The site on this DUF1643 domain-containing protein from Pseudomonadota poses a mixed chemical problem. Loops and the ends of helices and strands set hydrophobic side chains beside charges and exposed backbone, so a binder has to cover the greasy patches without stranding polar groups.

Target sequence: MSLFDQTGAVFSPCKKYRYLLWRDWDVTKLVLTFVMLNPSTADEVTNDPTVEHCQRRAVSGGFGRLQVVNIFALRSTDPQALYSSDDPAGPDNDATILEAVKACGVVICAWGTHGNLNGRGADVLKLLRGAGIQPHYLVLNKDGTPKHPLYVGYDVNPTPWEHP

Starting minibinder: MPTYVISLEQFEAYLKRLKEARARLKEAEEKGEKVNKVVVNPFRAAKDKNGKPVLIMSPQEEEIDLEELTERIEELKKQLKELEQ

Modelled complex:
């Protein structure tokens, strides 16, 4: 089997939103899904530093596919754009998140402190648990939000995010 | 990676990926090419402390051939039906 069979991404027609990004290199292995804050510059074929980090973590962890979804699908390199947008999540985002997390494997939440905007992180966490998905985190910030993966070493394993 | 408790939807997705692996292995064998084994993560049916059925997925991988993969898929289907009771 090929290590790097398929890459892709799903954008809104207007290109304002990126709902999903994936890299698949071994169809026989489990899937690692990250639920992060919002997309930056990565696209169908080009990784940004965050996607590169996530892919390396997936490969070293023995996974065969990386999926990236976000609590806000609005594309921006600046998180402040989320606060000024009328709809930073995007109209198709919830449905896309739910479909992605059905993959057999691990779901890691990693949206950071900005995920508190509009209560969106809590809403997505409720959405995941309502669908029967066990969410995980790498490290929790002091405010209880899950830390962005770029700031976490590869040796940190996911921890199940238990319902209080 | 530790073992994982997985949902039925995740389990169905895993079966789909295993069927794709089987199709690729079968195609290579029919062409007379060197047949590669398929690497899979084993799972088992279990019950939690309350007696509820769960699926446990092992991080430990196995190499299996086409005939063994076919048997494994049929066993997975049987276990899925039993969990639905």
């Amino acid at each position: 089997m090929s290590l790097f069979d398929q890459t892709g991404a799903v954008f809104s027609p207007c290109k304002k939103y990126r709902y999903l990004l994936w890299r698949d290199w071994d169809v026989t292995k489990l899937v690692l899904t990250f639920v992060m804050l919002n997309p930056s510059t990565a696209d169908e074929v080009t990784n940004d530093p965050t996607v590169e980090h996530c892919q390396r973590r997936a490969v070293s962890g023995g996974f065969g596919r990386l999926q990236v979804v976000n609590i806000f699908a609005l594309r921006s390199t600046d998180p402040q754009a989320l606060y000024s947008s009328d709809d930073p999540a995007g109209p198709d985002n919830d449905a896309t998140i739910l479909e992605a997390v059905k993959a057999c494997g691990v779901v890691i939440c990693a949206w950071g402190t900005h995920g508190n905007l509009n209560g969106r992180g809590a809403d997505v966490l409720k959405l995941l648990r309502g669908a029967g998905i066990q969410p995980h985190y790498l490290v929790l910030n002091k405010d209880g939000t899950p830390k962005h993966p770029l700031y976490v070493g590869y040796d940190v394993n996911p921890t199940p995010w238990e319902h209080p | 990676m530790p073992t994982y408790v997985i949902s039925l939807e995740q389990f169905e997705a895993y079966l789909k990926r295993l069927k794709e692996a089987r199709a690729r292995l079968k195609e290579a064998e029919e062409k007379g090419e060197k047949v590669n084994k398929v690497v899979v993560n084993p799972f088992r049916a279990a019950k939690d402390k309350n007696g509820k059925p769960v699926l446990i997925m092992s991080p430990q991988e196995e190499e299996i051939d086409l005939e063994e993969l076919t048997e494994r898929i049929e066993e997975l289907k049987k276990q899925l039906k039993e969990l639905e009771q």

The binder began with its first helix along the target's Asp24–Val31 and Lys102–Gly105 stretches, and its second strand beside target Thr28. All structures and effects here were computed, with nothing measured in a lab. Each candidate was built from, and compared with, the best design so far, the incumbent.

## Candidate 1: position 10

The first swap put arginine in place of binder Gln10, which had hydrogen-bonded to the backbone of target Ala103 and Gly105 and touched Lys102, Cys104 and Ile133. It ranked lower. No reliable binding mode emerged, perhaps because a longer, positive side chain fitted poorly beside Lys102 and could not reproduce the amide's bonds.

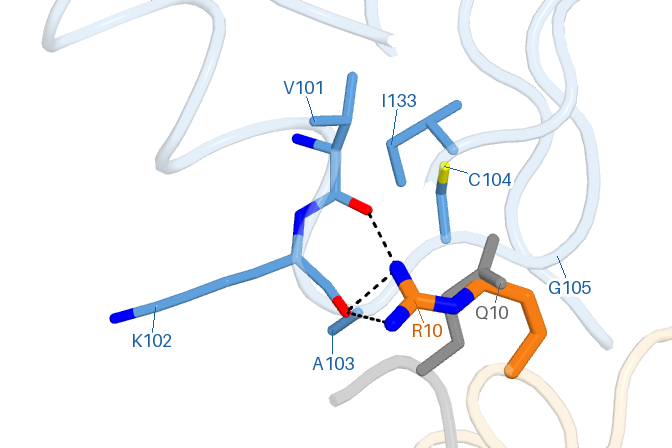
Arginine (orange) in place of binder Gln10 (gray), with target Val101–Gly105 and Ile133 in blue. Here and below, any dashes link polar atoms that lie close in one sampled model; the text follows the consensus of the predictions, so the two can differ.

## Candidate 2: positions 2 and 20

Glutamine went in place of binder Pro2, which had no consistent contact, and isoleucine in place of Glu20, which grazed target Val27. The pair was predicted to boost binding and became the incumbent. Gln2 touched target Asn157 and hydrogen-bonded to the Pro158 backbone, Ile20 found no steady partner, and binder Gln10 traded its backbone bond to Ala103 for one to Cys104. The new terminal contact may have helped, but neither swap was tested alone.

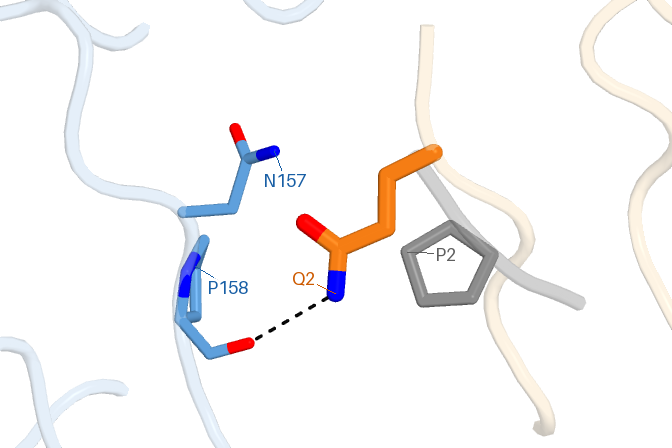
Glutamine in place of binder Pro2, with target Asn157 and Pro158.

## Candidate 3: positions 9 and 61

This candidate had tryptophan in place of binder Glu9, which brushed target Lys102, and arginine in place of Glu61, which formed a salt bridge with target Lys29. The result was a large predicted loss. The complex could not be modelled reliably, plausibly because two target lysines lost acidic neighbours, though the indole's bulk could also have mattered.

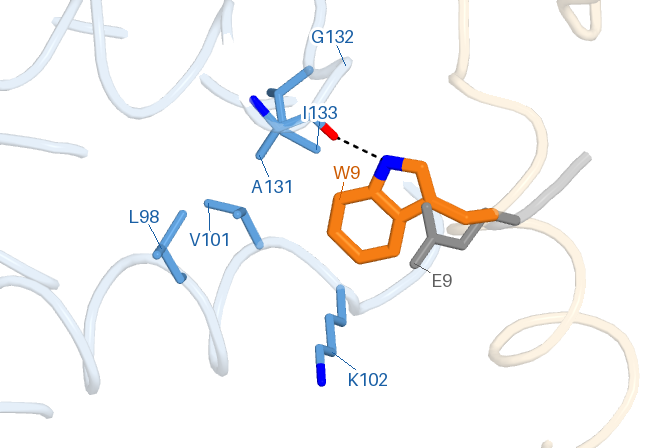
Tryptophan in place of binder Glu9, with target residues including Lys102 and Ile133.

## Candidate 4: position 18

Arginine was tried in place of binder Leu18, which rested against target Thr28. It ranked far lower, and its placement was uncertain. A charged group probably served this nonpolar contact badly, or disturbed the binder's own packing.

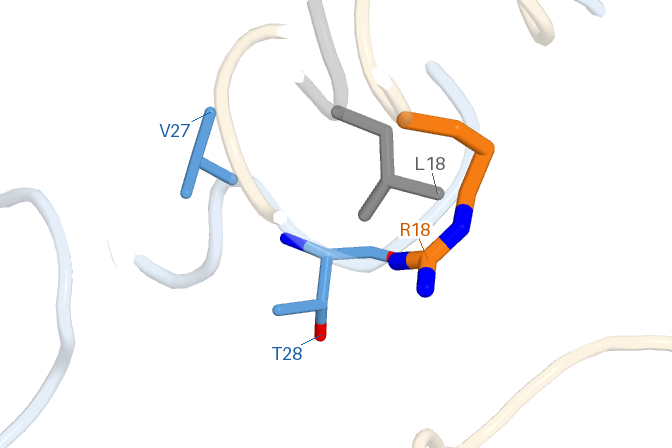
Arginine in place of binder Leu18, with target Val27 and Thr28.

## Candidate 5: positions 28 and 61

Here glutamine stood in place of binder Ala28, which had no regular target contact, and methionine in place of Glu61, the partner of target Lys29. Together they were predicted to diminish binding sharply, leaving no dependable model. Losing the salt bridge was one possible cause, but Gln28 could not be cleared.

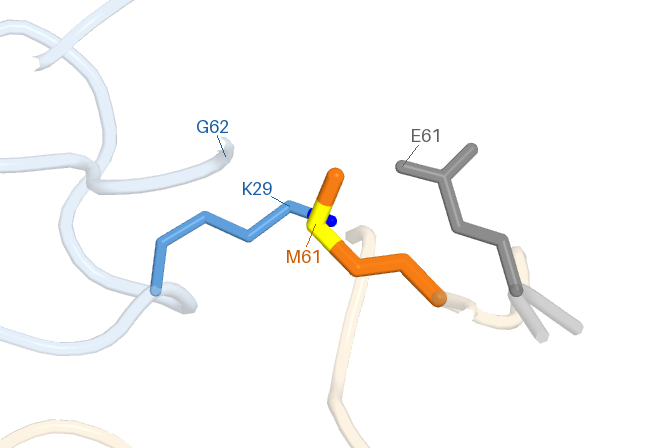
Methionine in place of binder Glu61, overlaid on the earlier pose, with target Lys29 and Gly62.

## Candidate 6: positions 13 and 14

Leucine came in place of binder Ala13, which touched target Ala103, and arginine in place of Tyr14, which lay along target Thr28–Leu30 and hydrogen-bonded to the Thr28 backbone. A large predicted loss followed, with no convincing docking. Leucine may have crowded a close approach while arginine removed a useful ring.

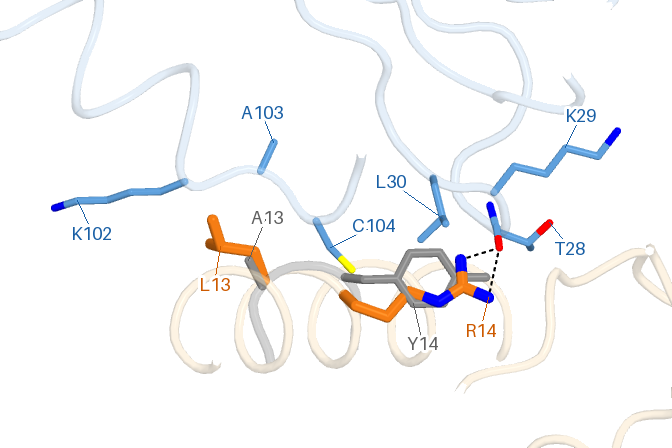
Leucine in place of binder Ala13 and arginine in place of Tyr14, with target Thr28–Leu30 and Lys102–Cys104.

## Candidate 7: positions 17 and 25

The swaps were lysine in place of binder Arg17 and methionine in place of Leu25, which had no lasting target contact. Arg17 had formed a salt bridge with target Asp24, bonded to the Asp26 and Lys29 backbone, and touched Val27, Val31 and the like-charged Arg65. The candidate ranked far lower and had no trustworthy pose. Lysine kept the charge but probably could not span the same partners as a branched guanidinium, although Met25 may have contributed.

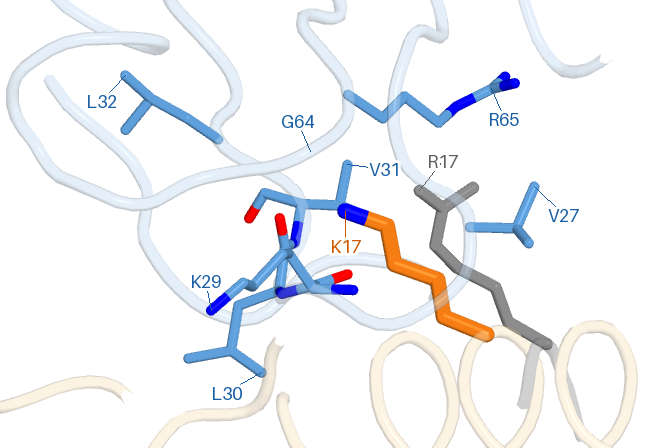
Lysine in place of binder Arg17, overlaid on the earlier pose, with target residues including Val27, Lys29, Val31 and Arg65.

## Candidate 8: position 14

Arginine in place of binder Tyr14, the ring along target Thr28–Leu30, was now tried alone. It was predicted to diminish binding. Arg14 bonded to the Thr28 and Lys29 backbone and still touched Lys29 and Leu30, so extra hydrogen bonding apparently did not make up for the ring. The steeper drop in candidate 6 suggested that Leu13 had added harm of its own.

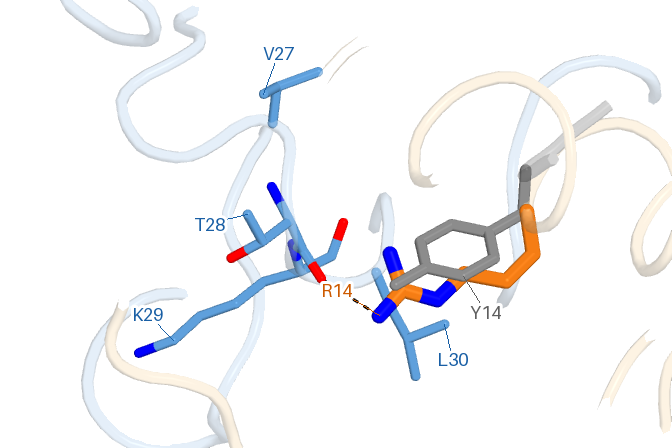
Arginine in place of binder Tyr14, with target Val27–Leu30.

## Candidate 9: position 40

Alanine went in place of binder Val40, which only skimmed target Thr28 and Lys29. This ranked lower. Ala40 made no steady contact and the binder shifted, with its Val38 leaving target Thr28 and its Tyr4 leaving Phe63. The valine may have mainly held the second strand in position.

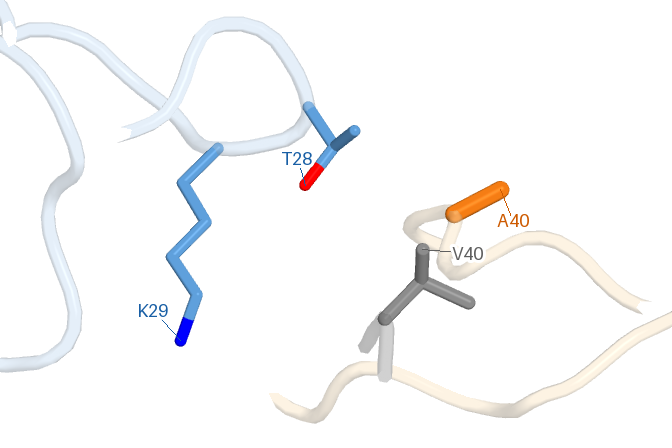
Alanine in place of binder Val40, with target Thr28 and Lys29.

## Candidate 10: position 41

Histidine was put in place of binder Asn41, a loop residue in faint contact with target Lys29. The swap gave a predicted gain and was carried forward. His41 hydrogen-bonded to Lys29, perhaps because the imidazole reached slightly farther than the amide.

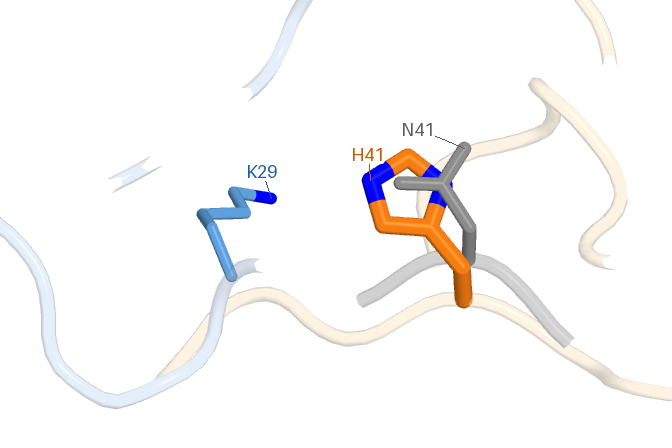
Histidine in place of binder Asn41, with target Lys29.

## Candidate 11: positions 9 and 21

This one carried leucine in place of binder Glu9, which lay against target Lys102, and threonine in place of Ala21, which grazed target Val27 and Thr28. It ranked far lower, with no credible complex. Removing the acid beside Lys102 or crowding the loop with a branched side chain could each have explained it.

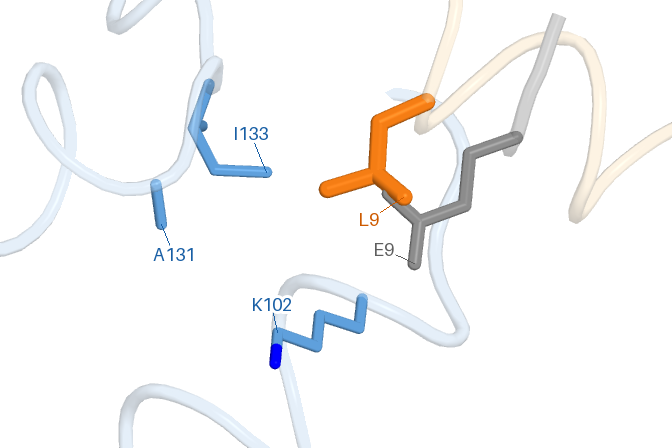
Leucine in place of binder Glu9, with target Lys102, Ala131 and Ile133.

## Candidate 12: positions 17 and 41

Methionine in place of binder Arg17, the partner of target Asp24 and the nearby backbone, came with asparagine in place of His41, which bonded to target Lys29. The predicted loss was large. The binder shifted, leaving Met17 against only target Thr28 and Asn41 against Leu30. Asn41 merely restored an earlier, workable residue, so the missing arginine network probably explained much of the drop.

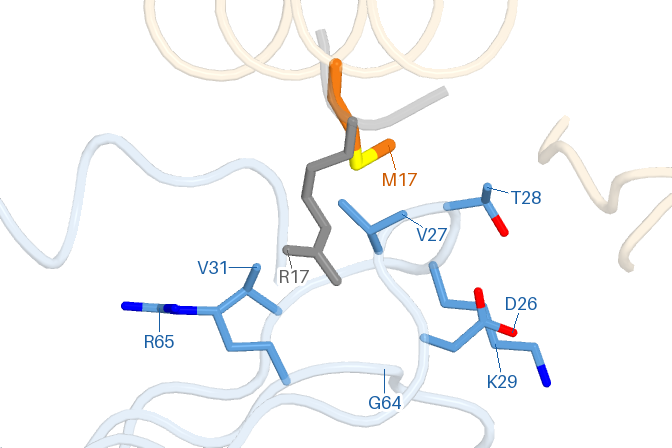
Methionine in place of binder Arg17, with target residues including Asp26–Lys29, Val31 and Arg65.

## Candidate 13: position 57

Phenylalanine was tried in place of binder Met57, a strand residue touching target Leu30. It ranked lower. Phe57 kept that contact, while binder Gln10 switched its backbone bond from target Cys104 to Ala103. The contacts gave no clear explanation, though a rigid ring may have fitted less easily than flexible methionine.

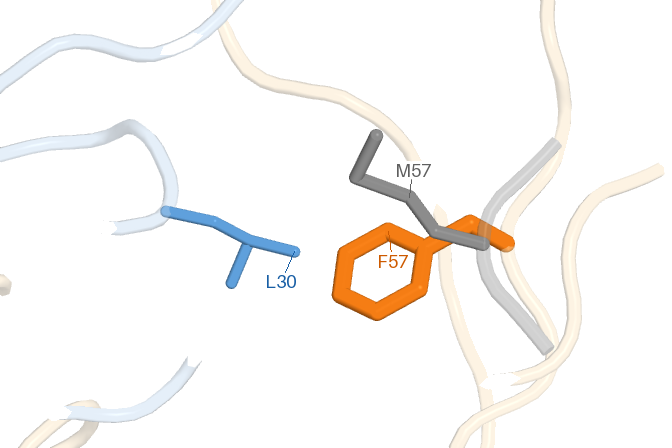
Phenylalanine in place of binder Met57, with target Leu30.

## Candidate 14: positions 39 and 59

Proline went in place of binder Val39, whose backbone hydrogen-bonded to target Thr28, and threonine in place of Pro59, which had no steady contact. This pair was predicted to boost binding greatly and became the incumbent. Pro39 nestled against Thr28 without the hydrogen bond, binder Ala21 settled onto target Val27 and Thr28, and Thr59 still had no regular partner. A snugger fit around the loop was plausible, but the credit could not be divided.

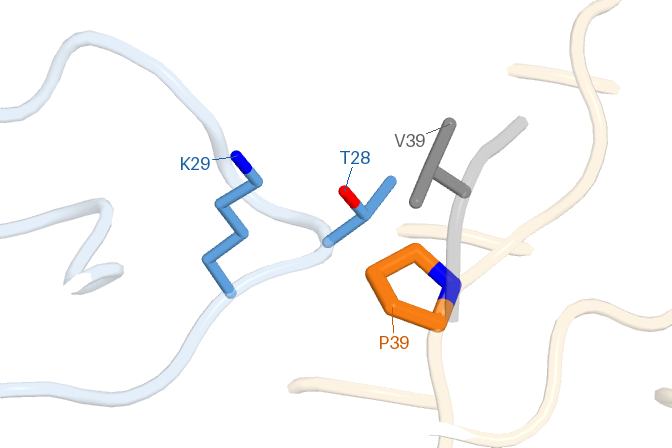
Proline in place of binder Val39, with target Thr28 and Lys29.

## Candidate 15: positions 14 and 61

Histidine stood in place of binder Tyr14, now touching only target Leu30, and alanine in place of Glu61, now just brushing target Gly62. The outcome was a predicted loss. His14 still met Leu30, Ala61 had no steady contact, and binder Pro39 lost its hold on target Thr28. The smaller, more polar ring may have covered Leu30 less well, though it was not tested alone.

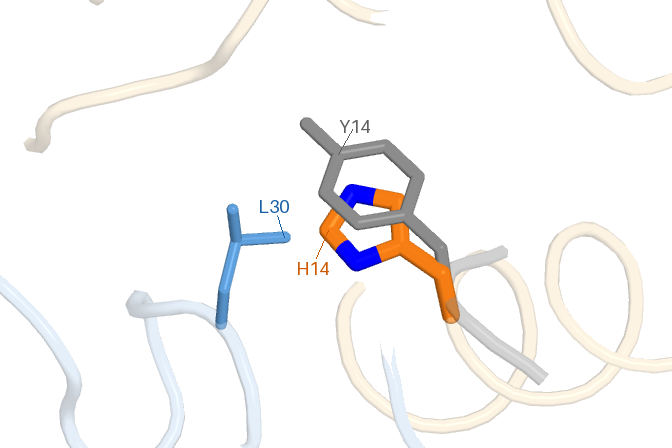
Histidine in place of binder Tyr14, with target Leu30.

## What the target wanted

Candidate 14 was the overall best, ranking far higher than the start with a confidently predicted interface. It carried Gln2, Ile20, Pro39, His41 and Thr59.

Final sequence: MQTYVISLEQFEAYLKRLKIARARLKEAEEKGEKVNKVPVHPFRAAKDKNGKPVLIMSTQEEEIDLEELTERIEELKKQLKELEQ

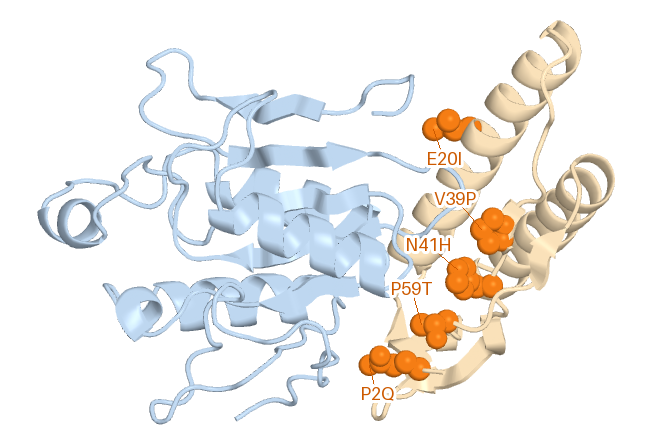
The final complex, with the target pale blue, the binder pale orange and side chains changed from the start as orange spheres.

The predictions favored precise polar groups on the binder's first helix: Arg17 for target Asp24 and the neighbouring backbone, Gln10 for the backbone of Val101 and Cys104, and Glu9 for a salt bridge with Lys102. Binder Gln2 added a bond to the target's Pro158 backbone, and Tyr4 lay against Val106 and His136.

Around the target's Val27 and Thr28, the models favored close, largely nonpolar packing from binder Ile20, Ala21, Val38 and Pro39, with Leu18 and Val40 retained. Target Leu30 was covered by binder Tyr14, flexible Met57 and His41, which had ended up there after first bonding to Lys29.

The predictions argued against arginine at binder positions 10, 14 or 18, alanine at 40 and phenylalanine at 57. Less certainly, because the swaps came in pairs, they also disfavored replacing Arg17, removing the acid at 9 or 61, and enlarging Ala13 or Ala21.